The starting design is an 84-residue minibinder that sits against a yjgF-family translation initiation inhibitor from Pseudomonadota. Its first strand pairs with an exposed strand of the target, while its first helix lies along a target helix. All structures and outcomes here are computed, so each verdict reflects a prediction about the interface and not a measured affinity.

Target sequence: MSDTAFCDELRDVFRQIERLLVASDAQMDDVIELQMFHVFGSDRLNLDKAGQLAAIARVRDEFFAAPYPIAVELGVATLNPDGGLVEIKAVAFSPER

Starting binder sequence: VSRRRRPLTPREREILRRFRAYAREIRREDREAADPDRPGFFAIRVELRTPRGATFTIPAPPAGAPGTDEEWESRDEVRVEAAD

Folding the sequences together gives this model.
């Protein structure tokens, strides 16, 4: 997987998170925390750890503005699906309506 | 004895219904776009907290993940505080 393909899939992931929030009358501004779990150094991705972190930060910044959610980046040995590269958990508050 | 959950409010039930409906749509789109050479590259979870203290955590499986919508919905986590 190339850098460009990795970033395009990351954009799709953040769009999916946004769609789930909008369905719940929430929006990306309601996200208070992002937890990101990486498998670094995978032979399935043509990026080292620094490149993978830079790519996710670059794409994430396309979807969030100040005040930013708390971001946690963790390296893990493996993810539940075989060959998984990144898992992203978003924590949000649904506004009162 | 004291472990009974309160029922979800009508608004909370509607939020959960919409959340699940959109998770199904995402799974359908991911199946249509799946790359058989690179299944499961990305996974997401969304935890939504409501004003009345319910918490919904819904996994969206990665592209190419096996399973029916019903099987994936069985992994949803819905927590509420006990009624007063």

Binder residues 41 to 49 form a ladder of backbone hydrogen bonds with the target between Leu85 and Ser94. The binder's helix covers target Leu20 and makes salt bridges to target Arg19 and Asp25. Each candidate carries two swaps in the binder and is compared with the incumbent, the best design so far.

## Candidate 1: E47L and T50S

Binder Glu47 lies against target Lys89 and Val91, forming a salt bridge with the lysine, while Thr50 grazes target Ser94. The candidate is predicted to bind worse and is dropped. Leu47 keeps the packing and backbone bonds but cannot pair with the charge, a plausible cost, although Ser50 may also contribute.

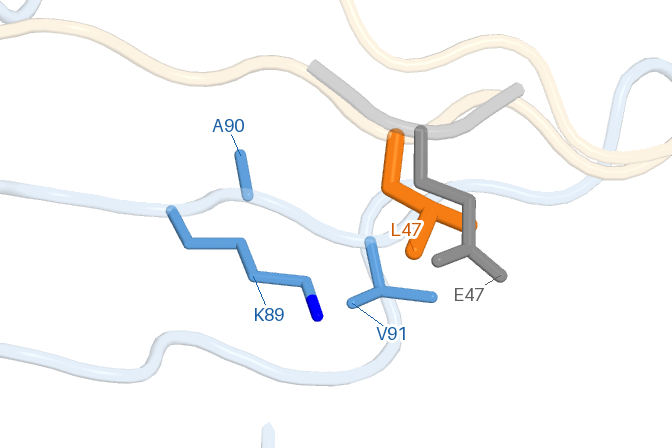
E47L beside target Lys89 and Val91, with the old side chain gray, the new one orange and target residues blue. Throughout, dashed lines are the polar contacts of just the one model drawn; a bond that most other predictions lack is treated as absent in the text.

## Candidate 2: R11A and R45P

Binder Arg11 pairs with target Asp25 and bonds to the target's Pro95 backbone. Arg45 pairs with target Glu87 and shares backbone bonds with target Ile88 and Ala90. This combination underperforms in silico, leaving the start as incumbent. Both salt bridges vanish, and proline, lacking an amide hydrogen, loses the Ile88 bond. Either swap could be responsible.

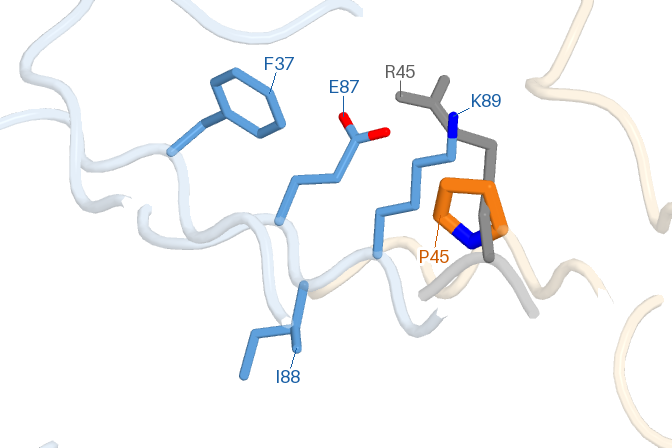
R45P with target Glu87, Ile88 and Lys89.

## Candidate 3: Y22A and F41P

On the binder's helix, Tyr22 covers target Arg19, Leu20 and Ala23; in its loop, Phe41 meets target Met1, Arg44 and Leu85. The candidate is predicted to bind better and becomes the incumbent. Ala22 retains only Leu20, while Pro41 keeps its predecessor's partners and adds target Glu9. Proline may steady the loop, but the two effects cannot be separated.

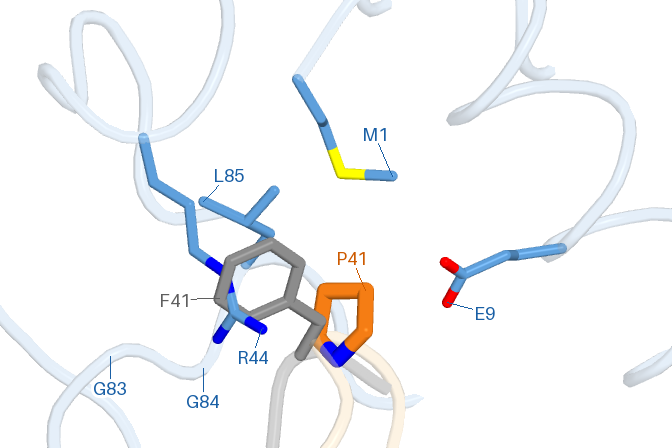
F41P among target Met1, Glu9, Arg44 and Leu85.

## Candidate 4: D30M and R38V

Binder Asp30 hydrogen-bonds to target Gln16, and Arg38 sits close to the like-charged target Arg44. The prediction is essentially unchanged, so neither swap stays. Each new side chain only brushes the old partner. Relief of repulsion might offset the lost bond, or both may matter little.

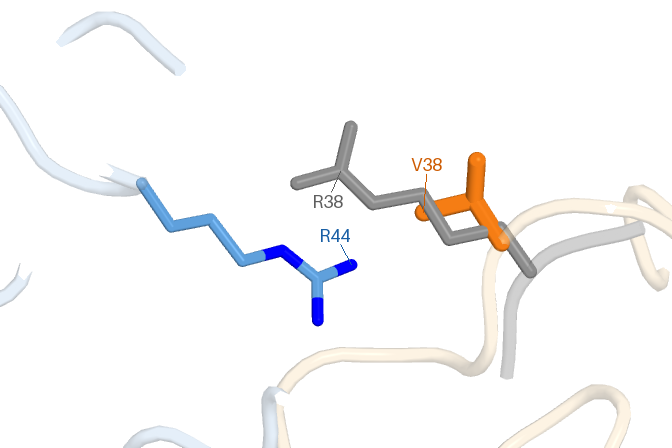
R38V next to target Arg44.

## Candidate 5: D30L and I44N

Binder Asp30 bonds to target Gln16, while strand residue Ile44 rests on target Val13 and Ile17. The candidate performs about as well in silico, and the incumbent stays. Leu30 gives up the Gln16 bond, but Asn44 makes one while keeping both hydrophobic neighbours, which may compensate.

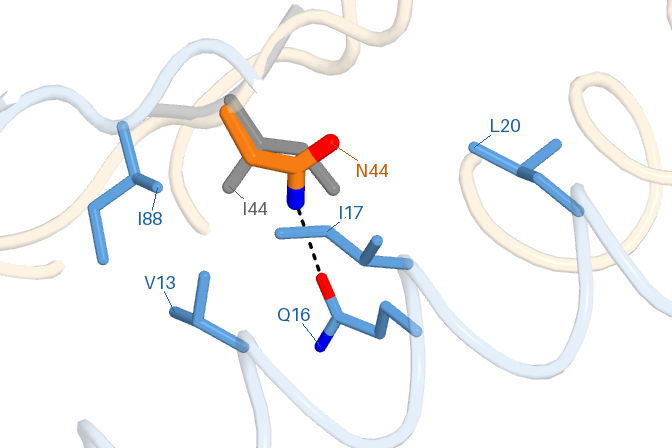
I44N facing target Val13, Gln16 and Ile17.

## Candidate 6: A43S and R49L

Binder Ala43 touches target Glu87, and Arg49 lies across target Val91 and Phe93. Predicted binding holds level, and the swaps are set aside. Ser43 adds a hydrogen bond to Glu87 without evident benefit. Leu49 preserves the packing and backbone bonds, suggesting that this position needs no positive charge.

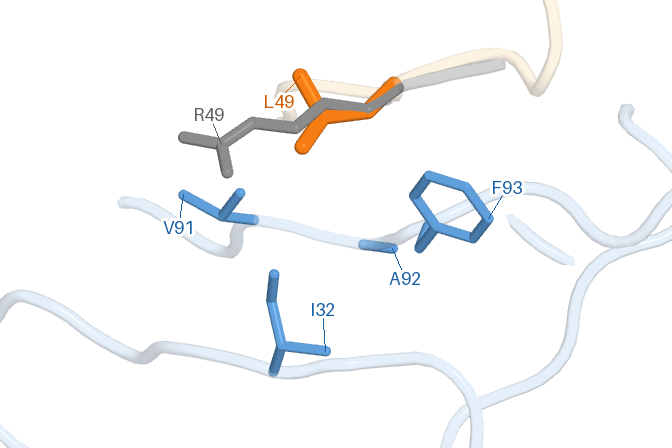
R49L over target Val91 and Phe93.

## Candidate 7: P41A and I44A

Binder Pro41 contacts target Met1, Glu9, Arg44 and Leu85, and Ile44 meets target Val13 and Ile17. The result is a computed tie, so the incumbent remains. Ala41 gains a backbone hydrogen bond to Glu9, whereas Ala44 no longer reaches Val13. A gain and a loss may be cancelling.

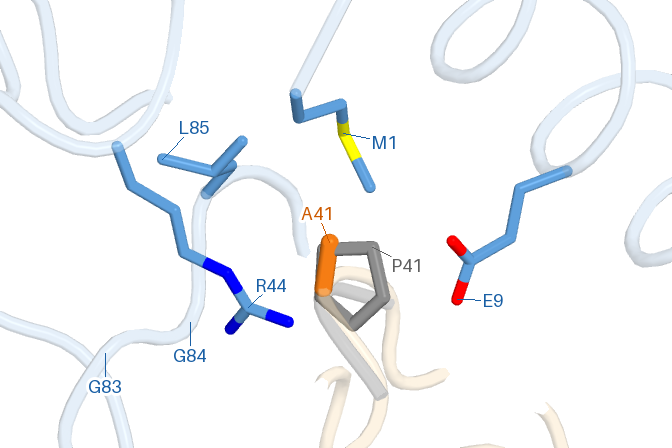
P41A near target Met1, Glu9, Arg44 and Leu85.

## Candidate 8: A43P and A60I

Binder Ala43 shares backbone bonds with target Val86 and Ile88; Ala60, on the second strand, has no lasting target contact. The pair outperforms the incumbent in silico and is carried forward. Ile60 now reaches target Leu20, while Pro43 gives up the Val86 bond. Extra hydrophobic burial, a stiffer entry into the first strand, or both may outweigh that loss.

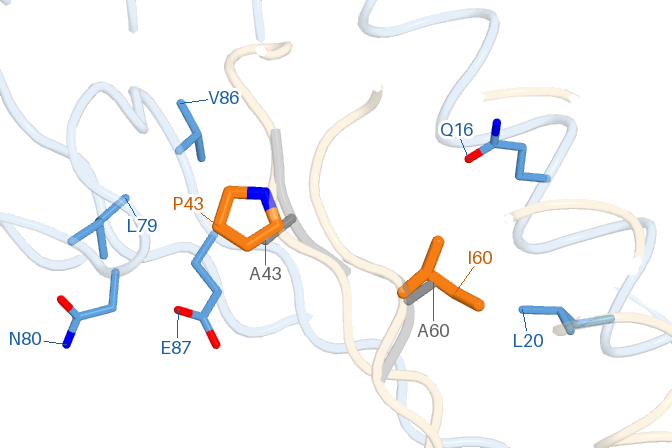
A43P and A60I with target Leu20, Val86 and Glu87.

## Candidate 9: I26Q and E47Y

Binder Ile26 sits against target Gln16, Arg19 and Leu20, and Glu47 pairs with target Lys89. This candidate is predicted to bind far worse and is discarded. Gln26 hydrogen-bonds to Arg19 but leaves Leu20, and Tyr47 keeps its packing without the salt bridge. The missing charge pair echoes candidate 1, though either swap could contribute.

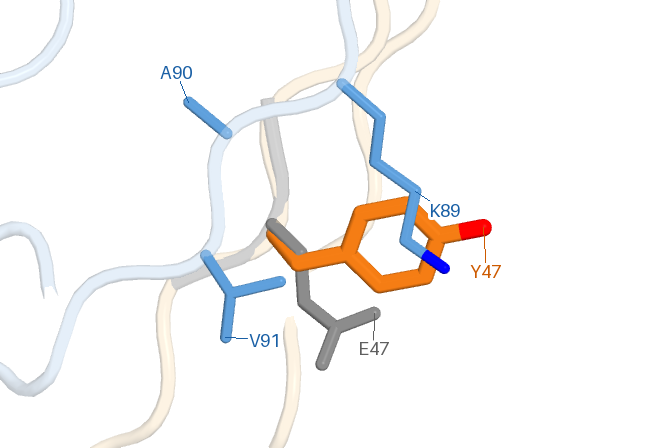
E47Y alongside target Lys89 and Val91.

## Candidate 10: D30L and P41A

Binder Asp30 bonds to target Gln16, and Pro41 touches target Met1, Glu9 and Leu85. Together the swaps are predicted to bind better, giving a new incumbent. Leu30 only skims Gln16, while Ala41 bonds through its backbone to Glu9, probably using the amide hydrogen that proline lacks. Each swap appeared earlier in a tie, so the accompanying changes seem to matter.

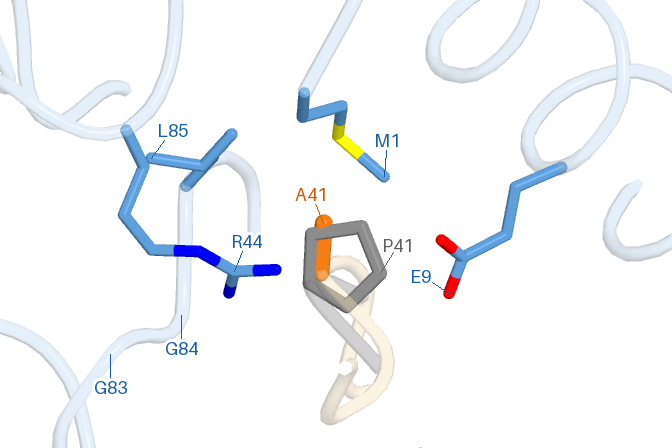
P41A with target Met1, Glu9 and Leu85.

## Candidate 11: P43G and R49E

Binder Pro43 leans on target Glu87, and Arg49 on target Val91 and Phe93. Predicted binding is about the same, and neither swap is kept. Gly43 loses the Glu87 contact but restores the backbone bond to target Val86. Glu49 retains Phe93 and its backbone bonds, which may explain why reversing the charge is tolerated.

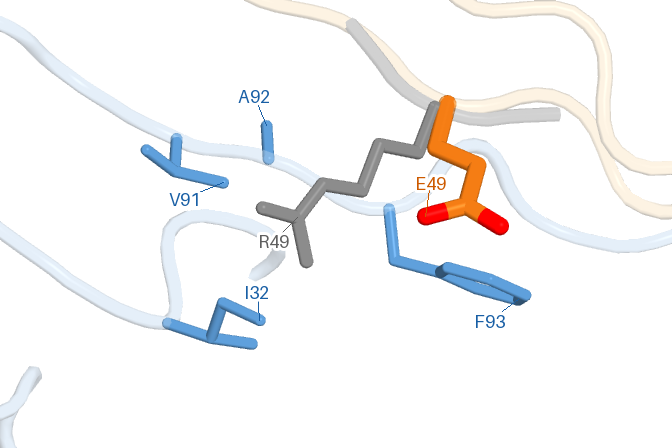
R49E beside target Val91 and Phe93.

## Candidate 12: R18M and L30T

Binder Arg18 touches target Ala23 and pairs with target Asp25; Leu30 hardly reaches target Gln16. The candidate matches the incumbent in silico without replacing it. Met18 shifts to target Ser24, and Thr30 hydrogen-bonds to Gln16. The lost salt bridge appears dispensable, at least in this combination.

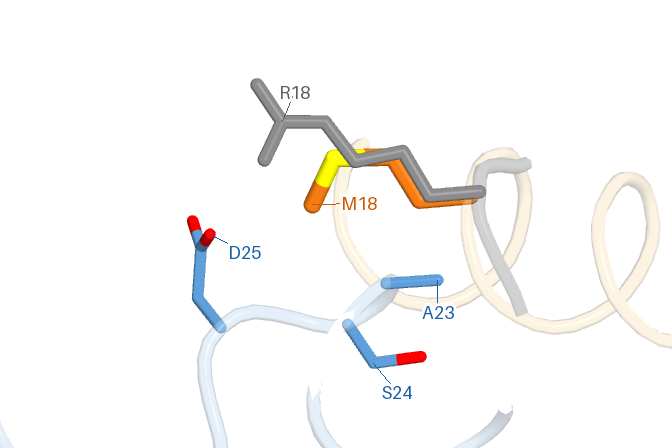
R18M near target Ala23, Ser24 and Asp25.

## Candidate 13: R11Q and R45L

Binder Arg11 and Arg45 form salt bridges with target Asp25 and Glu87, respectively. There is no clear change in predicted binding, so the arginines stay. Both bridges disappear, as in candidate 2, but Leu45 keeps both backbone bonds. That contrast suggests the strand pairing matters more than these charges.

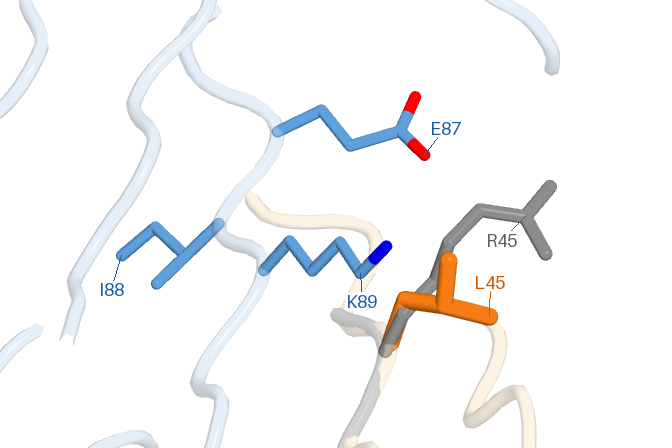
R45L against target Glu87, Ile88 and Lys89.

## Candidate 14: R18K and R49T

Binder Arg18 contacts target Ala23 and Asp25, while Arg49 covers target Val91 and Phe93. The computed outcome is level, and the incumbent stands. Lys18 preserves the Asp25 salt bridge, and Thr49, a residue well suited to strands, keeps Phe93 and the backbone bonds. These retained contacts apparently suffice.

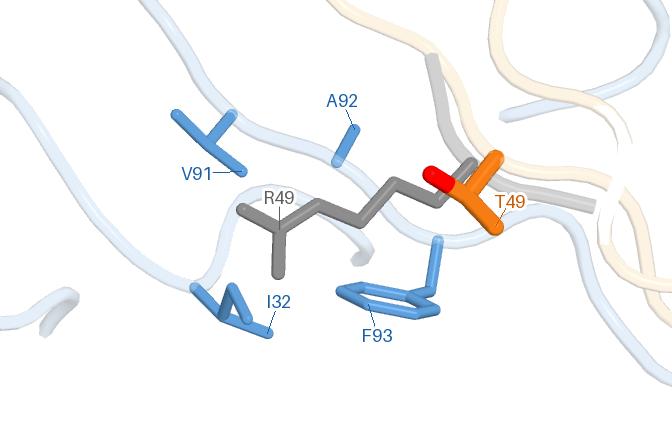
R49T with target Val91, Ala92 and Phe93.

## Candidate 15: P43L and V46Y

Binder Pro43 touches target Glu87, and Val46 nestles against target Ile17 and Leu20. The candidate underperforms in silico and is dropped. Leu43 regains the backbone bond to target Val86, but Tyr46 loses Ile17. A bulky, polar-tipped ring may fit poorly in valine's space, although an effect of Leu43 cannot be excluded.

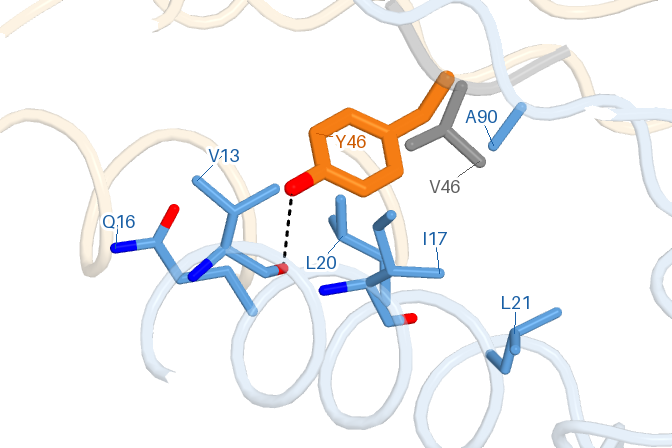
V46Y among target Ile17, Leu20 and Leu21.

## Candidate 16: R11A and P66D

Binder Arg11 contacts target Asp25 and Arg97, and Pro66 grazes target Pro81. With these swaps the design is predicted to bind worse, so neither is retained. Neither new residue holds a target contact, and binder Ala41 loses its backbone bond to target Leu85. Since glutamine was tolerated at position 11, the missing salt bridge alone is an unlikely explanation.

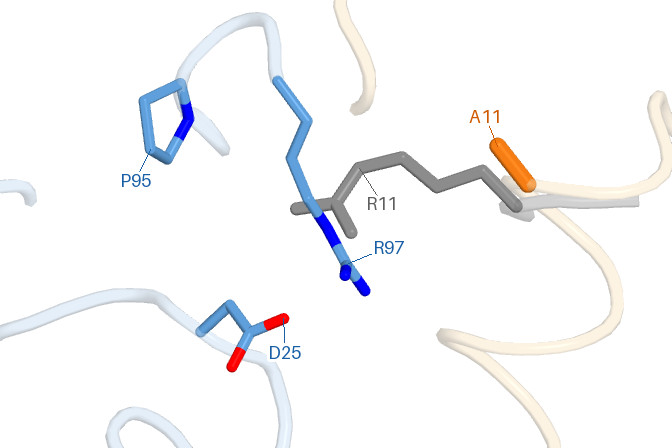
R11A with target Asp25, Pro95 and Arg97.

## Candidate 17: I44V and R49L

Binder Ile44 meets target Val13, and Arg49 spans target Val91 and Phe93. The candidate draws level in silico, leaving the incumbent in place. Val44 touches both Val13 and target Ile17, and Leu49 keeps the arginine's contacts. Both swaps seem to preserve the strand's fit.

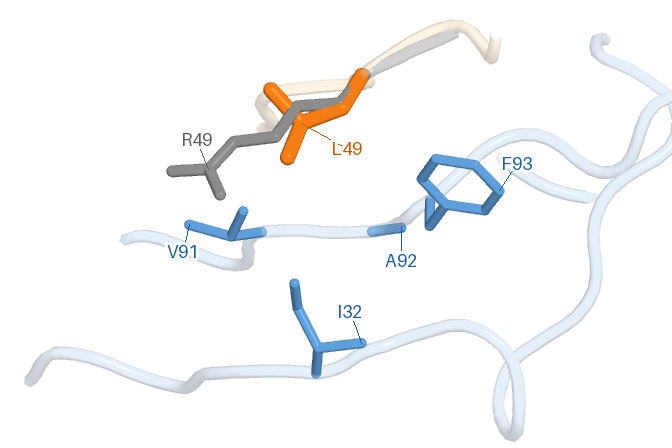
R49L beside target Val91, Ala92 and Phe93.

## Candidate 18: A23N and G40H

Binder Ala23 lightly contacts target Leu20, and loop residue Gly40 just reaches target Glu9 and Arg44. The pair is predicted to bind far worse and is rejected. Asn23 still only brushes Leu20, but His40 settles on target Pro81, and binder Ala41 loses target Met1 and its Glu9 bond. The loop may need glycine's small size or backbone freedom, though G40H is not tested alone.

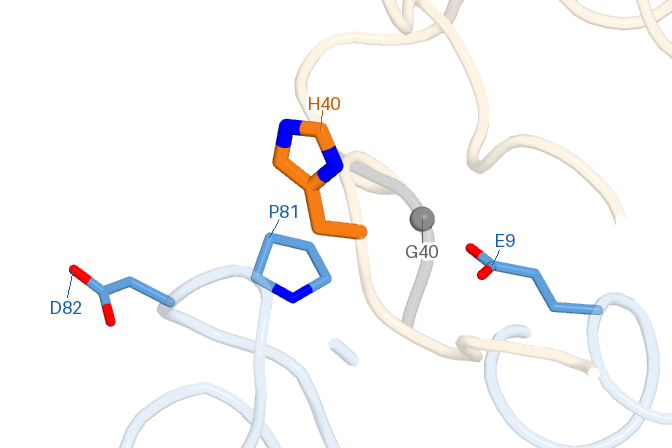
G40H near target Glu9, Pro81 and Asp82.

## Candidate 19: I15V and I26Q

Binder Ile15 rests on target Ser24, and Ile26 on target Gln16, Arg19 and Leu20. Predicted binding is much the same, and the incumbent is kept. Val15 has only glancing contacts, while Gln26 again trades Leu20 for a hydrogen bond to Arg19. Its tolerance here points to E47Y as the likelier problem in candidate 9.

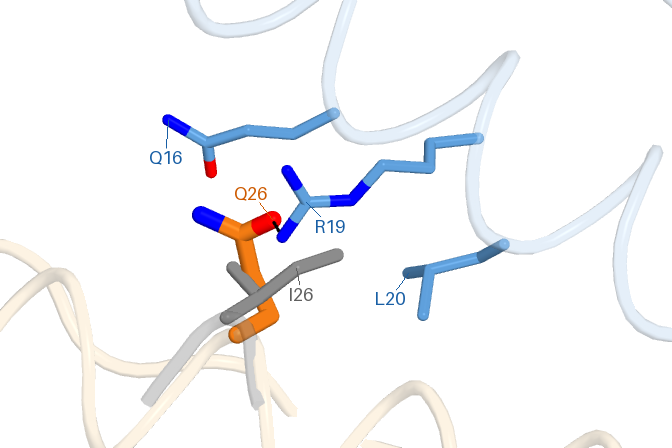
I26Q facing target Gln16, Arg19 and Leu20.

## What this target wants

The best design overall is candidate 10, which is predicted to bind far better than the start. It carries Y22A, D30L, F41A (by way of proline), A43P and A60I.

Final binder sequence: VSRRRRPLTPREREILRRFRAAAREIRRELREAADPDRPGAFPIRVELRTPRGATFTIPIPPAGAPGTDEEWESRDEVRVEAAD

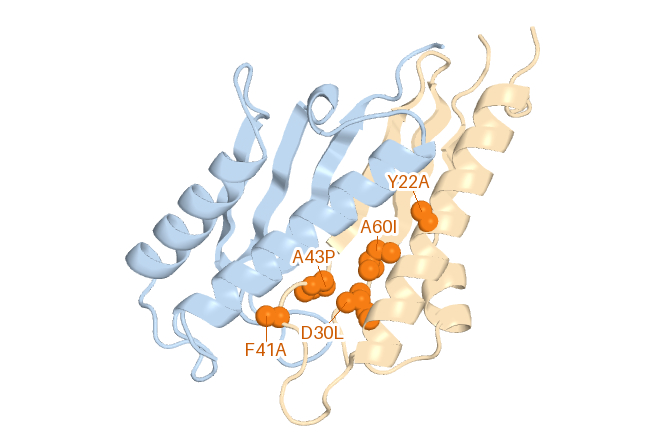
The final complex, with the target pale blue, the binder pale orange and side chains that differ from the start as orange spheres.

The predictions favor a binder whose residues 41 to 49 pair backbone to backbone with the target's exposed strand. Along this stretch they favor glutamate at 47, opposite target Lys89, and a compact hydrophobic residue at 46, against target Ile17 and Leu20. Binder Phe42 lies among target Phe6, Leu10, Val13 and Val86, although no swap tests its importance. Binder positions 44 and 49 accept varied side chains, and 45 accepts leucine.

In the binder's loop, the favored arrangement is glycine at 40 and alanine at 41, whose backbone can bond to target Glu9. Around target Leu20, the best design presents a hydrophobic surface of Phe19, Ala22, Ile26 and Ile60. Either of the helix's salt bridges to target Asp25 appears replaceable.

The predictions argue against hydrophobic replacements for binder Glu47, a large ring at 46, histidine at 40, alanine at 11 and proline at 45, even though proline is accommodated just before the strand at 43. Because every swap comes with a partner, these preferences remain inferences from paired changes.